Target, an archease domain-containing protein: MKYKVIDVAGDVGIRAEGASLEECFINSAFGLYSLITDLAQIEPAEEIEIIINEDNLENMLVSFLNELIFQFDTYGFLGKAISIEIKDNYLTARIKGEKFNPEKHERKLLVKAATYHNLVLKQEDSFWIAEIIFDI

Starting nanobody (VHH): EVQLVESGGGLVQAGGSLRLSCAASGFAVSDYLMDWYRQAPGKQRVVVASIEVFGYPAYSNSVKGRFTISRDNAKNTVYLQMNSLKPEDTAVYYCAALGLPTPPGGYDYWGQGTQVTVSS

The site spanned the target strands carrying Lys80 to Glu85 and Thr92 to Lys96, a helix bearing Glu23 and Ile26, and the loop at Glu43 and Pro44. The nanobody's CDR1 and CDR3 lay on the strands, CDR2 reached the helix, and framework residues met the loop. Numbering is sequential along each chain and follows no antibody scheme. All structures and binding effects described here were computed, and none was measured.

In trial 1, L33M in CDR1 greatly increased predicted affinity. Leu33 had rested against target Ala81, Ser83 and Lys96. Methionine kept those contacts and added target Ile82, while binder Glu52 gained packing against Ile82 and a hydrogen bond to its backbone. The longer, unbranched side chain probably fitted the strand surface more closely. This variant became the current lead.

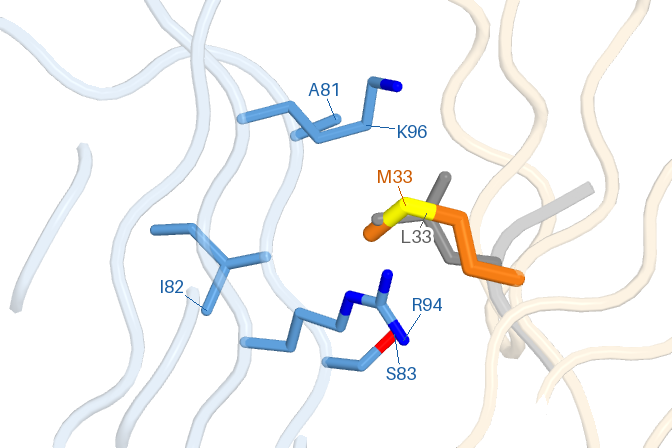
L33M, with the old side chain in gray, the new one in orange, and target Ala81, Ile82, Ser83, Arg94 and Lys96 in blue. Each close-up shows one of several predicted models, with close polar atoms joined by dashes; some don't hold up in repeat predictions, and the text doesn't count them.

Trial 2, E52H in CDR2, gave a far poorer predicted binder and was dropped. Glu52 had lain against target Ala81 and Ile82 and bonded to the Ile82 backbone. The histidine variant could not be placed reliably on the target, so a poor fit of the rigid ring is only a possible explanation.

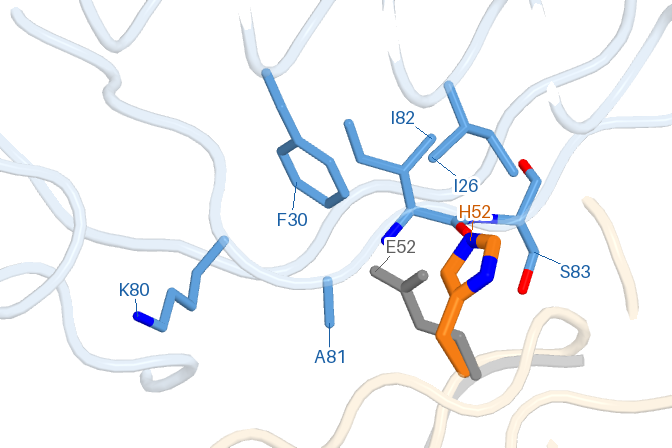
E52H laid onto the earlier design's pose, near target Ile26, Phe30, Ala81 and Ile82.

With P103A in CDR3, trial 3 left predicted binding essentially unchanged. Pro103 had contacted target Ile51, whereas alanine only grazed target Glu85. Neither the proline ring nor its contact seemed to contribute much, and the current lead was retained.

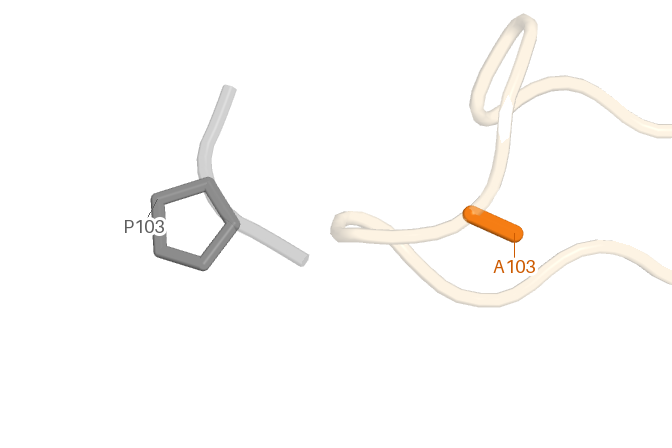
P103A, with the old binder laid onto the new pose and no target residue near enough to draw.

Trial 4 combined Y59F+P101K, and computed binding stayed about level. In CDR2, either ring at position 59 only brushed target Glu43 and Pro44. In CDR3, Pro101 had sat against target Glu49, Thr92 and Ala93, while lysine made only marginal contact with Glu49. Binder Leu100 gained contacts with target Thr92 and Arg94, which may have offset that loss. Neither mutation was kept.

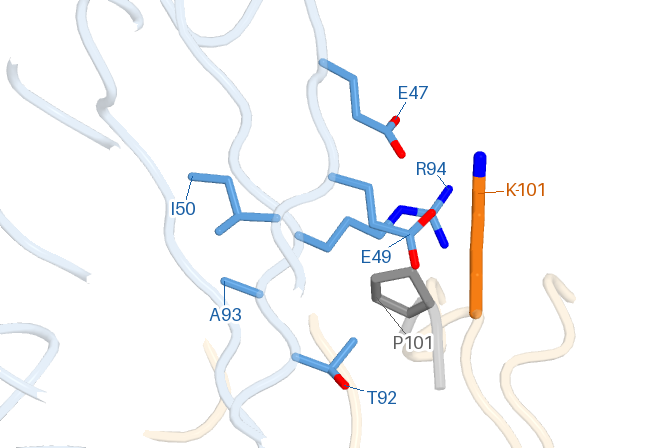
P101K beside target Glu47, Glu49, Ile50, Thr92, Ala93 and Arg94.

D108Y, a CDR3 mutation, was predicted to impair binding severely in trial 5. Asp108 had formed a salt bridge with target Arg94, and the variant had no dependable bound arrangement. A bulky, neutral tyrosine cannot supply that charge pairing, which probably explains the loss. Asp108 stayed.

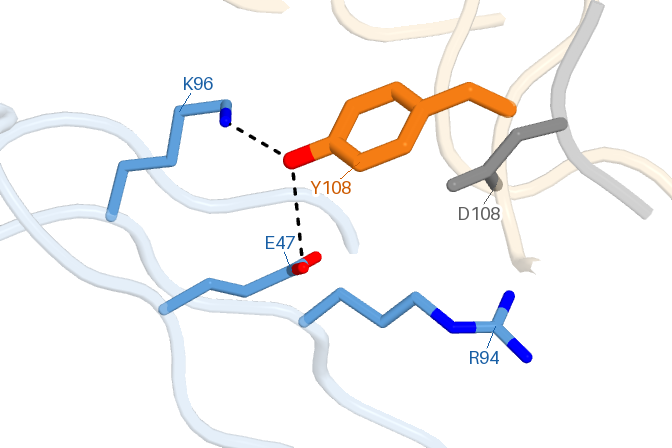
D108Y with target Glu47, Arg94 and Lys96.

In trial 6, E52G+L98N made predicted binding much weaker, and both mutations were discarded. Glycine removed the CDR2 side chain that had met target Ala81 and Ile82, and asparagine put a polar amide in CDR3 where Leu98 had leaned on target Arg94. No clear binding geometry emerged, and either mutation could have been responsible.

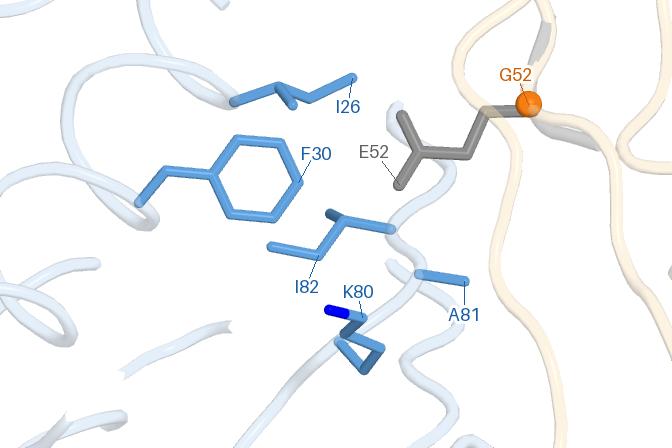
E52G laid onto the earlier design's pose, beside target Ile26, Phe30, Lys80, Ala81 and Ile82.

Trial 7 tested P101M, and computed binding went down sharply. Proline had fitted against target Glu49, Thr92 and Ala93, but the methionine variant's position on the target was too uncertain to interpret. Loss of the ring's rigidity is an incomplete explanation, since lysine had been tolerated here alongside Y59F. The current lead kept Pro101.

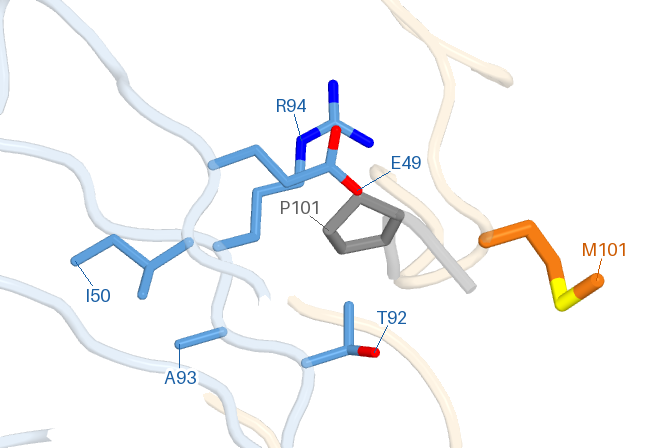
P101M near target Glu49, Ile50, Thr92, Ala93 and Arg94.

Trial 8 tested P103R, and predicted affinity increased. The proline's contact with target Ile51 disappeared, and arginine found no consistent partner in this model, so the contacts did not explain the gain. Because alanine had made no difference, the benefit probably came from arginine itself more than from removing proline. P103R joined L33M in the current lead.

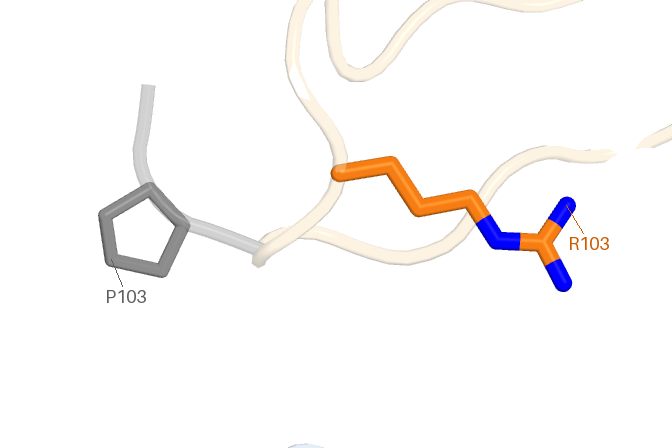
P103R, with the old binder superimposed on the new pose and no target residue within drawing range.

P101L gave a poorer predicted binder in trial 9 and was set aside. Leucine exchanged proline's packing against target Glu49 and Thr92 for a backbone hydrogen bond to Glu49 and contact with target Arg94. Elsewhere, packing was lost between binder Asp35 and target Lys96, and between binder Leu100 and target Ser83. The new local contacts apparently did not repay the wider disturbance.

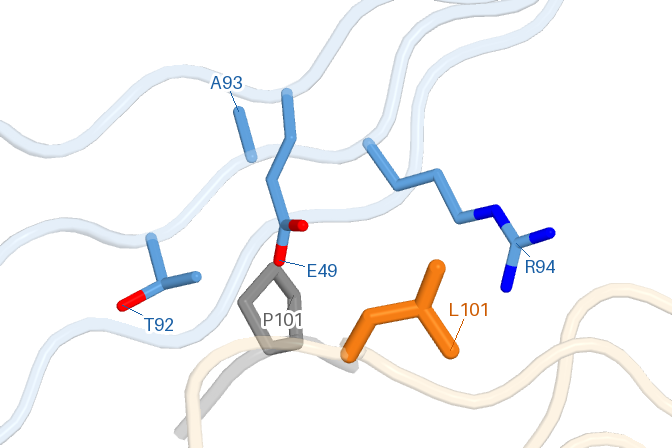
P101L with target Glu49, Thr92, Ala93 and Arg94.

Trial 10 paired V53K+T102G, in CDR2 and CDR3 respectively, and predicted binding was stronger. Val53 had lacked a stable target contact, and lysine only skimmed target Ile84. Glycine gave up Thr102's hydrogen bond and packing with target Thr92, and binder Glu52 lost its hold on target Ala81 and Ile82, including the backbone hydrogen bond. These losses did not account for the gain. In this design, however, binder Arg103 formed a salt bridge with target Glu85 and a hydrogen bond to Thr92, so a more flexible neighbour may have helped it settle. Neither mutation was tested alone, and both entered the current lead.

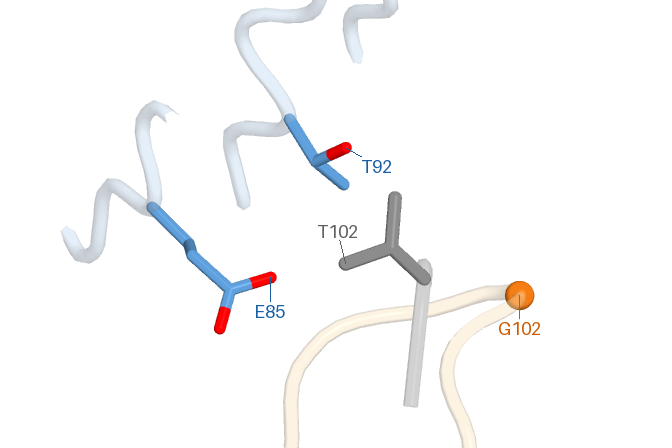
T102G beside target Glu85 and Thr92.

In trial 11, S50W at the start of CDR2 greatly decreased predicted affinity. The small serine had been in light contact with target Pro44, Ala81 and Lys96, and the tryptophan variant yielded no trustworthy complex. The space between the target's loop and strands was probably too tight for an indole ring, so a light contact need not mean spare room. Ser50 was retained.

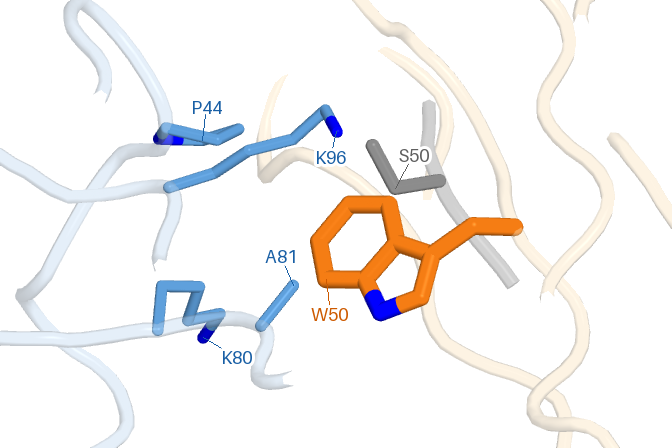
S50W among target Pro44, Lys80, Ala81 and Lys96.

Trial 12, the reversion M33L, was predicted to impair binding. Methionine had touched target Ala81, Ile82, Ser83 and Lys96, but leucine reached only Lys96, and binder Leu100 lost contact with target Thr92. This agreed with trial 1 in a different background, again suggesting that methionine's reach and flexibility suited these strands. Met33 remained.

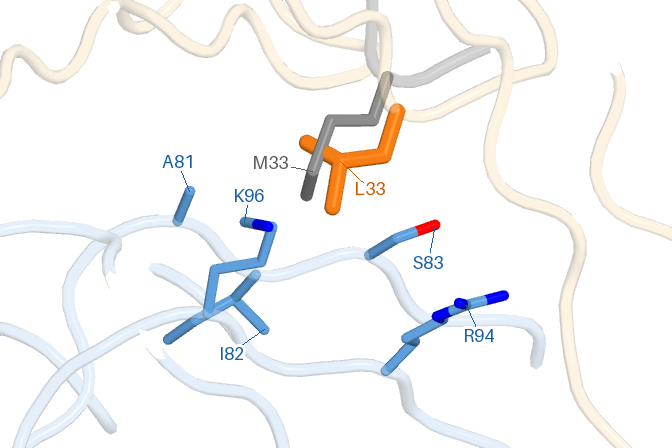
M33L with target Ala81, Ile82, Ser83, Arg94 and Lys96.

With Y56D in CDR2, trial 13 produced a much poorer predicted binder. In the current lead, Tyr56 nestled against target Met1, Ile26 and Phe30 and hydrogen-bonded to Glu23 and Asn27 on the target helix. The variant could not be positioned with any certainty. Aspartate would remove the aromatic surface and bring a negative charge near Glu23, both plausible costs, and it was not kept.

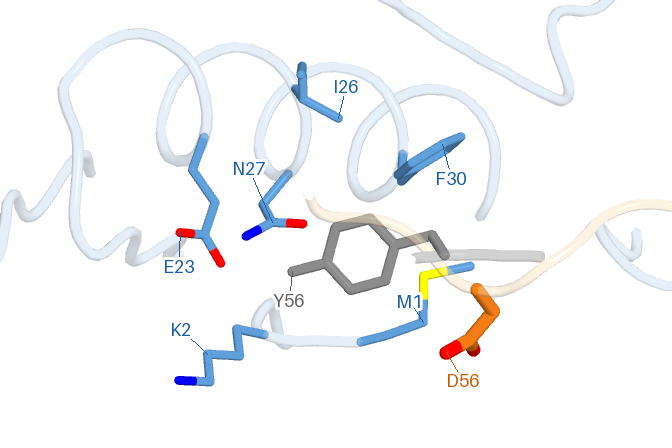
Y56D near target Met1, Glu23, Ile26, Asn27 and Phe30.

Trial 14 introduced G99Q in CDR3, and computed binding went down. The backbone hydrogen bond from position 99 to target Arg94 survived, but binder Leu100 lost its contact with target Thr92. Binder Glu52 regained its interactions with target Ala81 and Ile82 without rescuing the variant. Glycine, which stayed, may allow a loop shape that seats Leu100 better.

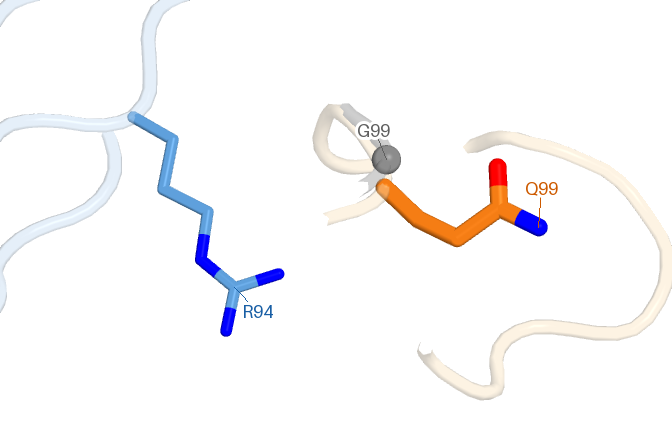
G99Q beside target Arg94.

E52D+L98N was predicted to weaken binding greatly in trial 15, and the current lead stood. Glu52 had lightly touched target Ile26, Phe30 and Ile82, and the shorter aspartate brushed only Ile82. Asn98 replaced leucine's packing against target Arg94 and Lys96 with a hydrogen bond to Lys96. Binder Tyr56 lost contact with target Ile26, binder Gly99 its bond to target Arg94, and binder Leu100 its contact with target Ser83, while binder Asp108 came close to the like-charged target Glu47. Leucine may help seat CDR3 on the nonpolar stems of those basic target side chains, but L98N was never separated from a mutation at position 52.

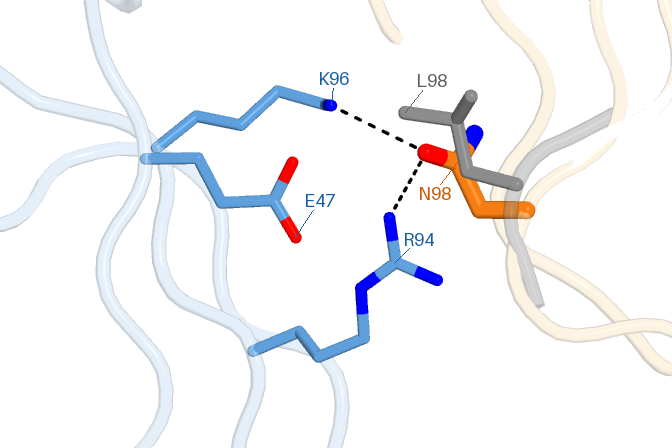
L98N with target Glu47, Arg94 and Lys96.

In trial 16, E52M caused a large decrease in predicted affinity and was rejected. The nanobody was modelled in a different pose, with Met52 against target Phe72, Gly76 and Phe100 instead of near Ile26, Phe30 and Ile82. Those new contacts therefore did not add to the existing interface. Glutamate seemed to matter more than its light contacts suggested, for reasons they did not reveal.

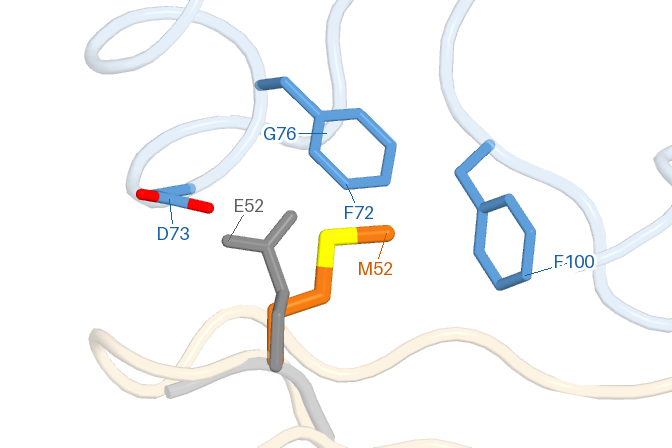
E52M, with the old binder laid onto the new pose, near target Phe72, Asp73, Gly76 and Phe100.

Trial 17 combined D31N+Y56F, and predicted binding was far weaker. Position 31 in CDR1 had no persistent target contact before or after. Phe56 kept its contact with target Met1 but lost tyrosine's hydrogen bonds to target Glu23 and Asn27 and its packing against Ile26 and Phe30. Binder Glu52 again recovered its interactions with target Ala81 and Ile82. The pattern suggested that the hydroxyl held the ring against the helix, although a contribution from D31N could not be excluded. Neither mutation was carried forward.

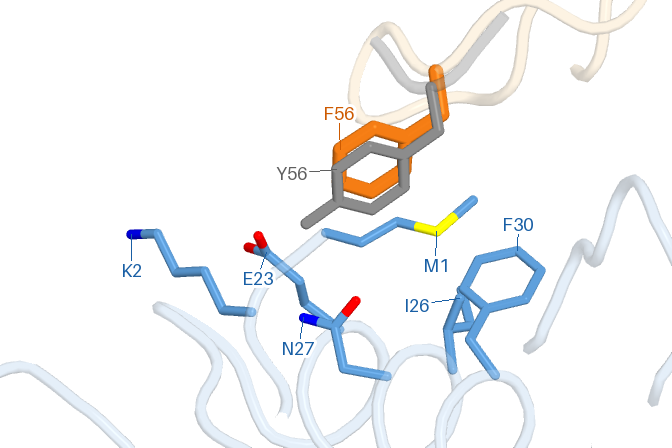
Y56F with target Met1, Glu23, Ile26, Asn27 and Phe30.

The best design overall was that of trial 10, carrying L33M+V53K+T102G+P103R. It was a far better predicted binder than the starting nanobody, and its interface was modelled with confidence.

Final sequence: EVQLVESGGGLVQAGGSLRLSCAASGFAVSDYMMDWYRQAPGKQRVVVASIEKFGYPAYSNSVKGRFTISRDNAKNTVYLQMNSLKPEDTAVYYCAALGLPGRPGGYDYWGQGTQVTVSS

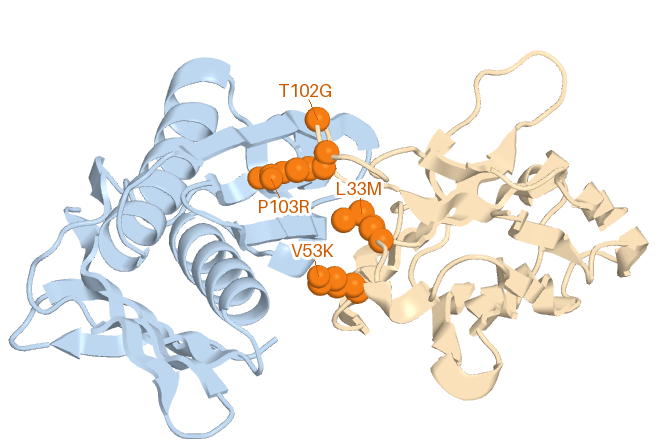
The whole final complex, with the target in pale blue, the binder in pale orange and the side chains that differ from the start as orange spheres.

On the target strands, the predictions favored a binder that combined close packing with complementary charge. Methionine was preferred to leucine at binder position 33, over target Ala81 to Ser83 and Lys96. Acidic residues at binder positions 35 and 108 paired with target Lys96 and Arg94 respectively, and binder Leu98 lay against both. In CDR3, the favored arrangement was glycine at 99, leucine at 100 across the strands, proline at 101 and arginine at 103 near target Glu85. Binder Lys53 and Gly102 were supported only as a pair.

At the target helix, the predictions favored tyrosine at binder position 56, offering both a ring and a hydroxyl, with binder Phe54 packed nearby. In the framework, Tyr37 bonded to target Lys96, while Val47, Asn61 and Lys64, together with CDR2 Ala58, met the target stretch from Ala40 to Pro44. These binder residues, like Asp35, Phe54 and Leu100, were never varied, so their roles rested on modelled contacts alone. The predictions argued against tryptophan at binder position 50, aspartate at 56, glutamine at 99, methionine or leucine at 101 and tyrosine in place of the charge at 108. Every variant that replaced Glu52 or Tyr56 was also a much poorer predicted binder.